Scientist: How does a helical minibinder grip a surface of strands and loops where aromatic rings and leucines lie among glycines, serines and acidic side chains? Water already suits the polar groups, so burying them has a cost. The target is a PEGA domain-containing protein from Candidatus Bathyarchaeota.

The target sequence: MINQDAKARIAGQIIDEKGVPVGGVMITCDGEENRTLFDGSYKFDDLEPGPHIIEIALEGYGIQRREIEAREGGESTLDFHLEPEAGDAKIYGYVLDKVTGEPARTGGSLYMYRLTSNRSISFDPETGYFEVVHLPPGTYTLWTSVLGYEDEKKTVVVEEGDERRTDFLIRKAEIEPPLG

The 64-residue starting binder: DEEDAIFRFLLGELENGRMSREELRELYNEYRREYEEATDGRERMQLGQIMQHIRFLYKFYFNQ

Here is the predicted structure of the unmutated complex.
């Protein structure tokens, strides 16, 4: 007969790839549901000692499933550091001066946004070439921000396994406005 | 690379509410002053990239 001191607990925190706690997310222990708090923390009490499966499914991050051995009468800690879901699609192209056809060498990048993910993308200053690989299907917003040039923004939709070419022909800015 | 690391660091600070509009603007201005004084082409391009990282983040998080 196991008394109440033999029960176990599992607790932890969920943090995304940007270091931000992920609150309000469904998390399960052997199918028993709970949700993370605002600070990303969660817990499961009154567990039997032994192995348990903790699972998180969050859009953009795929399914995260981990097994942990719960200790009799104690608490086991299991933290999740999420990484965005990977796929096999690719976006590529060239960033070039619209008038000269040459790459800009003033400094700058592209920036790509999807769901909660925001990342910078370098282009080759000698050729203007850029690529982003291992993308899951989805709708991506790409922005150029190049010193001395106007921003250009495009929306690109990719499907599984797509290799989508998207070129940016950017126009020199008349005057670069100061921040704020 | 180092410029991308700066982008990821600033992104984290902004997402966690540890970077104000005024702090980000001041950081931009510091890099802009360095850019204006730099004479090496590679250095200028790197500084320009960092400036545009900050400008993008400023627009994304604070500009309407």

Colleague: It has to cover the greasy parts while offering partners to the polar ones. Every structure and binding outcome here is computed, not measured. Each candidate is compared with the working design, the best one so far.

Scientist: Do Phe56Arg, Tyr58Lys and Phe60Ala, together in the binder's third helix, weaken or strengthen binding?

Colleague: They weaken it greatly, by prediction. Phe56 lies against the target's Tyr111, Asn118 and Trp143, Tyr58 against its Leu179 and Gly180, and Phe60 against its Tyr113. Without those rings, no reliable bound arrangement emerges. Lost hydrophobic contact is a likely cause, though no single swap can be blamed.

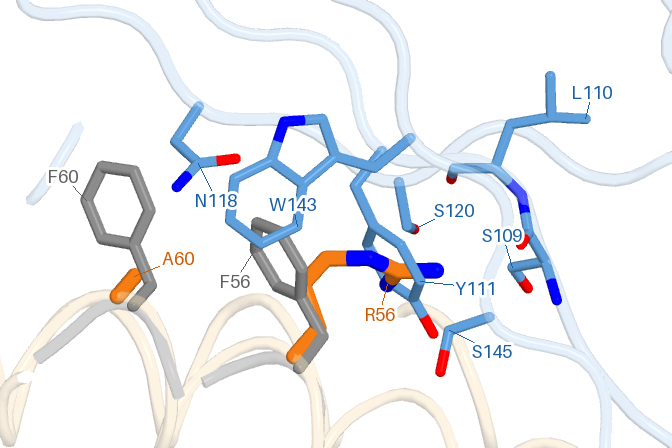
Phe56Arg and Phe60Ala laid onto the earlier pose near target Tyr111, Asn118 and Trp143, with old side chains gray, new ones orange and target residues blue. Only one of the repeated predictions is pictured each time, with dashes for its possible hydrogen bonds; the description keeps to bonds found in a majority of the models.

Scientist: Does Gln52Lys, midway along that helix, make the association less stable?

Colleague: Yes, far less stable in the prediction. Gln52 nestles among the target's Gly108, Ser145, Val146 and Leu147, with hydrogen bonds to Ser145 and, through backbone, Tyr111. The lysine version has no trustworthy placement. Its charged tip probably cannot replace an amide that both donates and accepts hydrogen bonds.

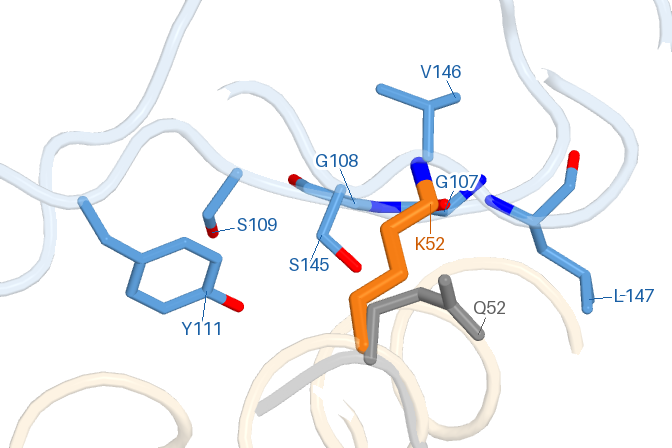
Gln52Lys laid onto the earlier pose near target Tyr111, Ser145 and Leu147.

Scientist: Pick the word for binding with Gly48Ala, a turn earlier: stronger or weaker?

Colleague: Stronger, as modelled, so it enters the working design. Both residues only graze the target's Thr106, Gly107 and Leu147. Nearby, binder Met45 trades target Pro125 for Thr106 and Gly107, and binder Gln49 gains a hydrogen bond to the target's Gly108 backbone. Alanine favors helices more than glycine does, so it may steady this stretch.

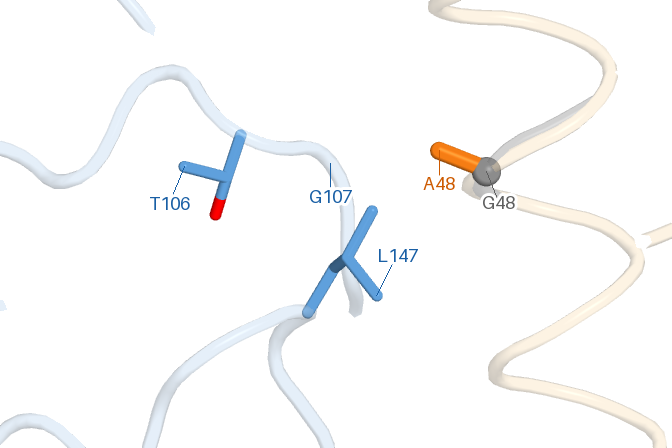
Gly48Ala beside target Thr106, Gly107 and Leu147, with the old binder laid onto the new pose.

Scientist: If we make Phe7Ser and Arg8Tyr in the first helix, Tyr28Phe in the second, and Gln52Ala, do we lose affinity?

Colleague: Yes, predicted affinity falls sharply. Serine gives up Phe7's contacts with the target's Tyr111, Arg119 and Ser120, while Ala52 keeps only Ser145 of glutamine's partners. Position 8 has no lasting contact either way, and Phe28 still meets target Leu179. The two shortened side chains are the likeliest culprits.

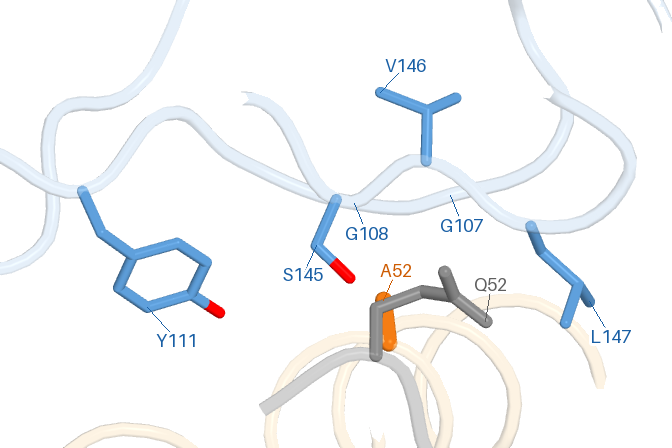
Gln52Ala near target Gly108, Ser145, Val146 and Leu147.

Scientist: Does binding survive Asp4Glu and Leu10Ile in the first helix, with His53Tyr in the third?

Colleague: No, it is predicted to weaken badly. Asp4 hydrogen-bonds to the target's Ser120, His53 both bonds to and rests against its Tyr111, and Leu10 has no regular partner. The variant finds no convincing fit. Tyrosine might crowd that ring, or glutamate overshoot the serine, but the effects cannot be separated.

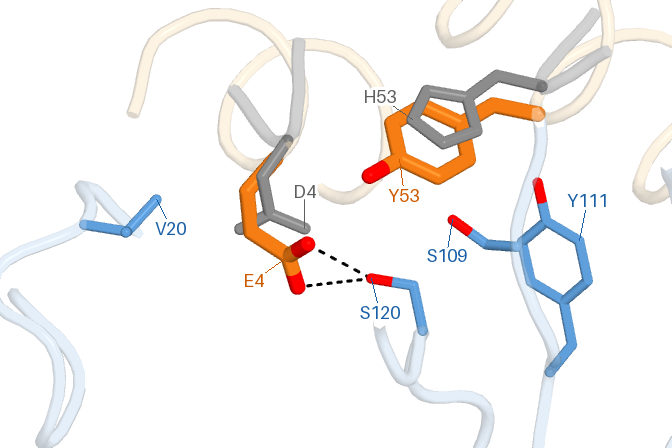
His53Tyr and Asp4Glu near target Tyr111 and Ser120.

Scientist: Would Phe56Leu alone be worth keeping?

Colleague: No, computed binding declines steeply. Leucine still reaches the target's Tyr111 and Trp143 but exchanges Asn118 for Ser145, and binder Gln49 loses its hydrogen bonds to target Gly108 and Ser109. Being hydrophobic is apparently not enough here. A broad, flat ring probably fits between the target's aromatics better than a branched chain.

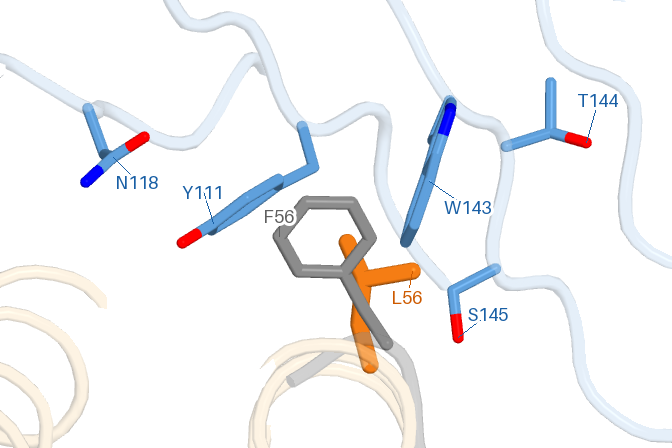
Phe56Leu among target Tyr111, Asn118, Trp143 and Ser145.

Scientist: Do Phe7Lys, Tyr58Gly and Lys59Arg weaken or strengthen binding?

Colleague: They weaken it severely in the model, leaving no dependable pose. Two rings that cover the target disappear, and glycine may loosen the third helix. Lys59 lies against the target's Trp143 and forms a salt bridge with its Asp151. Arginine keeps that charge, so I suspect the other swaps more.

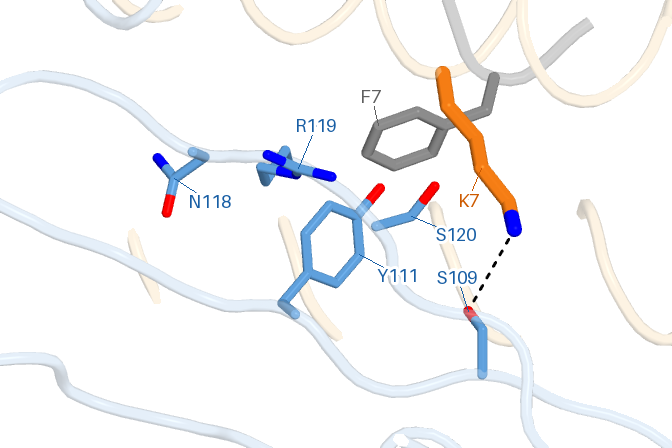
Phe7Lys near target Tyr111, Arg119 and Ser120.

Scientist: Do Ala5Gly, Phe7His and Phe9Trp in the first helix, plus His53Leu, make the association less stable?

Colleague: No, predicted stability is about the same, and the working design stands. Positions 5 and 9 stay off the target. His7 preserves contact with the target's Tyr111 and Arg119 and adds a hydrogen bond to its Asn118. Leu53 loses histidine's side-chain bond to target Tyr111 but still leans on it. In this combination, a polar ring at 7 and a greasy chain at 53 seem adequate.

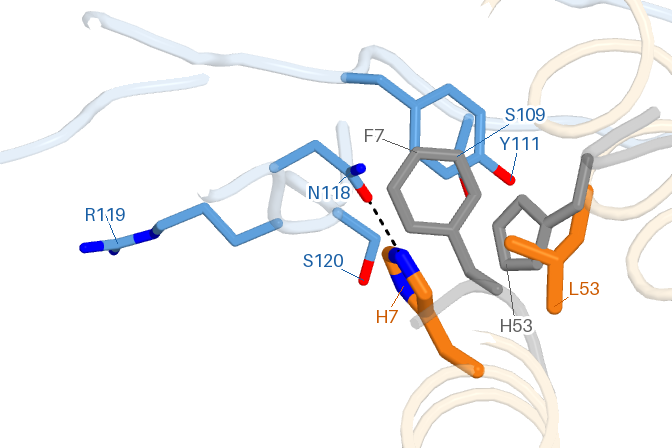
Phe7His and His53Leu near target Tyr111, Asn118 and Arg119.

Scientist: Stronger or weaker with Gly12Ala, in the first helix?

Colleague: Neither; the predictions are about equal, so it is not adopted here. Glycine has no consistent target contact, and alanine merely brushes the target's Val20. A methyl at this fringe probably buries too little to matter.

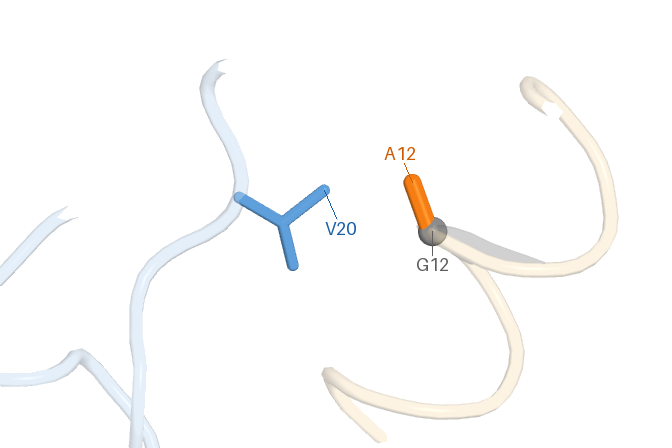
Gly12Ala near target Val20, with the old binder laid onto the new pose.

Scientist: If we make Arg8Gln, Gln52Asn and Phe60Tyr, do we lose affinity?

Colleague: Yes, expected affinity drops a long way. Gln8 just skims the target's Asn118. Asn52 still makes hydrogen bonds, including to the backbone of target Ser145 and Leu147, but no longer presses against Gly108 or Leu147. Tyr60 keeps the target's Tyr113 and Asn118 while losing Trp143. An amide one carbon shorter may fill the pocket poorly, although position 60 could share the blame.

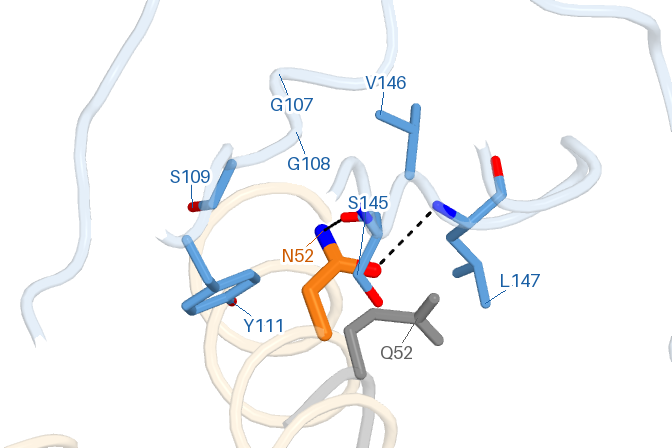
Gln52Asn near target Gly108, Ser145, Val146 and Leu147.

Scientist: Does binding survive Phe9Tyr intact?

Colleague: Yes, it is essentially intact in the prediction, and the working design is unchanged. Neither ring at this first-helix position engages the target, so the added hydroxyl presumably has nothing to contribute.

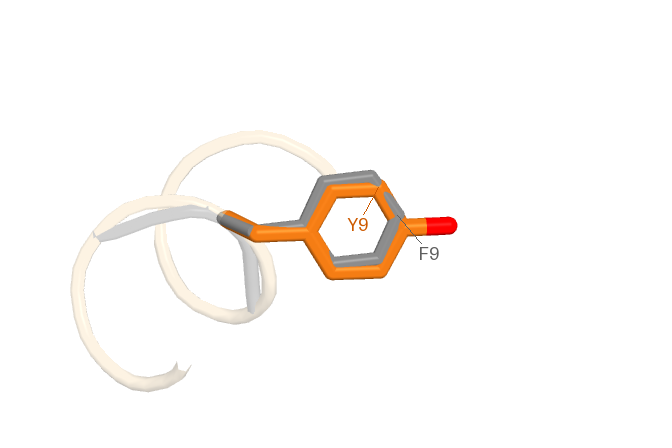
Phe9Tyr, with the old binder laid onto the new pose and no target residue close enough to draw.

Scientist: Would Glu15Tyr, late in the first helix, be worth keeping along with Tyr28Lys and Lys59Leu?

Colleague: No, predicted binding declines. Tyr15 reaches the target's Met26 and Arg35, where glutamate has no stable contact in the working design. Lys28 stays on target Leu179 and bonds to its backbone. Leu59 touches the target's Trp143 and Leu179 but cannot pair with its Asp151. Losing that salt bridge may outweigh the additions.

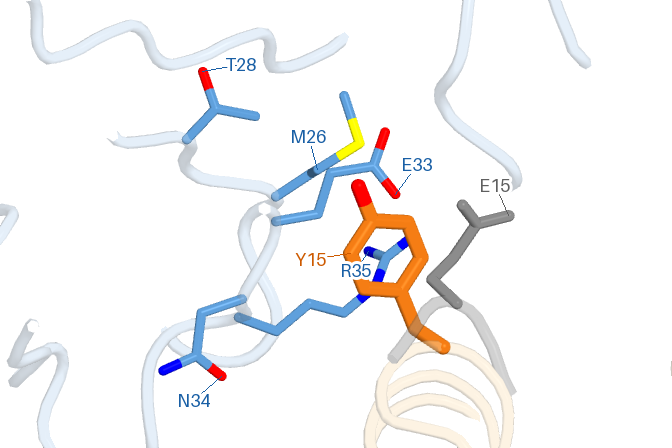
Glu15Tyr near target Met26 and Arg35.

Scientist: Do Gly12Ala, Phe56Tyr and Asn63Glu, in the binder's tail, weaken or strengthen binding?

Colleague: They strengthen it, by prediction, and all three join the working design. Tyr56 retains phenylalanine's contacts with the target's Tyr111, Asn118 and Trp143, and adds a hydrogen bond to Asn118. Ala12 stays clear of the target, while Glu63, unlike asparagine, grazes its Gly180. A ring with a partnered hydroxyl is a plausible source of the gain, but that swap is not isolated.

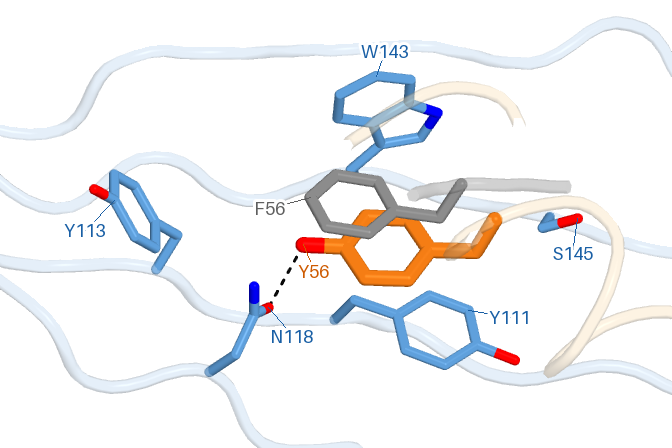
Phe56Tyr among target Tyr111, Asn118 and Trp143.

Scientist: Do Arg25Glu in the second helix and Met45Tyr, Gln49Ile and Arg55Lys in the third make the association less stable?

Colleague: No, it is modelled as more stable, and all four are carried forward. Tyr45 adds the target's Arg105 to methionine's Thr106 and Gly107. Ile49 gives up hydrogen bonds to target Gly108 and Ser109 and lies over Gly107 and Gly108. Lys55 keeps the salt bridge to target Glu176 but lets go of Pro177 and Leu179, and Glu25 mostly withdraws from that leucine. Glycines leave the target's backbone exposed, so covering it with bulky side chains may repay those losses.

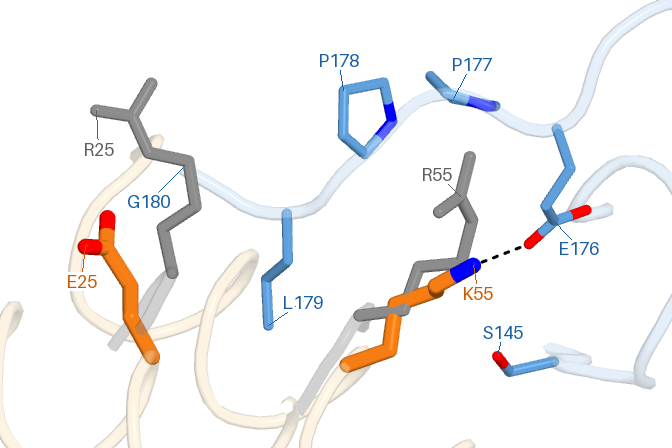
Arg55Lys and Arg25Glu near target Glu176, Pro177 and Leu179.

Scientist: Stronger or weaker with Asp4His, Tyr45Phe and Lys59Ser?

Colleague: Much weaker, as computed, and the binder sits differently. His4 leaves the target's Ser120 for its Asp16, Lys18 and Val20. Phe45 touches target Gly108 instead of Arg105, Thr106 and Gly107. Ser59 loses the target's Trp143 and Asp151 and only brushes its Lys153. With the whole pose shifted, this says little about the tyrosine hydroxyl alone.

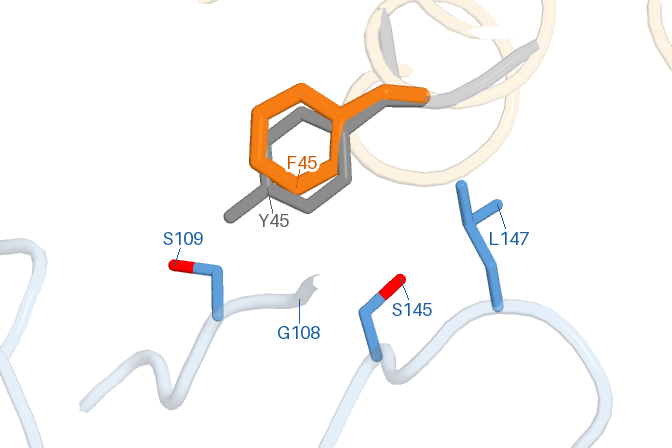
Tyr45Phe near target Gly108 and Leu147, with the old binder laid onto the new pose.

Scientist: Which design comes out best overall?

Colleague: The one carrying Gly12Ala, Arg25Glu, Met45Tyr, Gly48Ala, Gln49Ile, Arg55Lys, Phe56Tyr and Asn63Glu. It is predicted to bind far better than the start, with a confidently modelled interface.

Its sequence: DEEDAIFRFLLAELENGRMSREELEELYNEYRREYEEATDGRERYQLAIIMQHIKYLYKFYFEQ

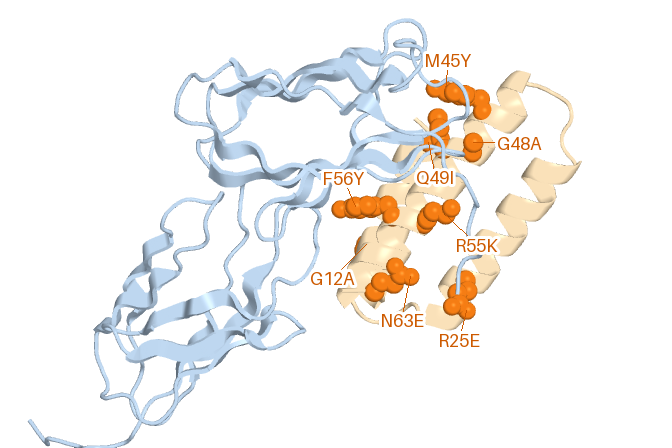
The final complex, with the target pale blue, the binder pale orange and side chains that differ from the start as orange spheres.

Scientist: So what does this target want from a binder?

Colleague: The predictions favor an interface centered on the third helix. They favor glutamine at 52, beside the target's Ser145, and an aromatic ring at 56, between its Tyr111 and Trp143, with tyrosine also able to bond to Asn118. Alanine beats glycine at 48.

From grouped swaps, and so less certainly, they favor Tyr45 and Ile49 over the target's Arg105 to Gly108 stretch, and positive charges at 55 and 59 facing its Glu176 and Asp151. They also favor keeping rings at 7, 58 and 60, with histidine or leucine at 53. Positions 9 and 12 look tolerant of modest changes. The things to avoid are shortening or charging Gln52, removing the interface rings, and giving up the salt bridge at 59.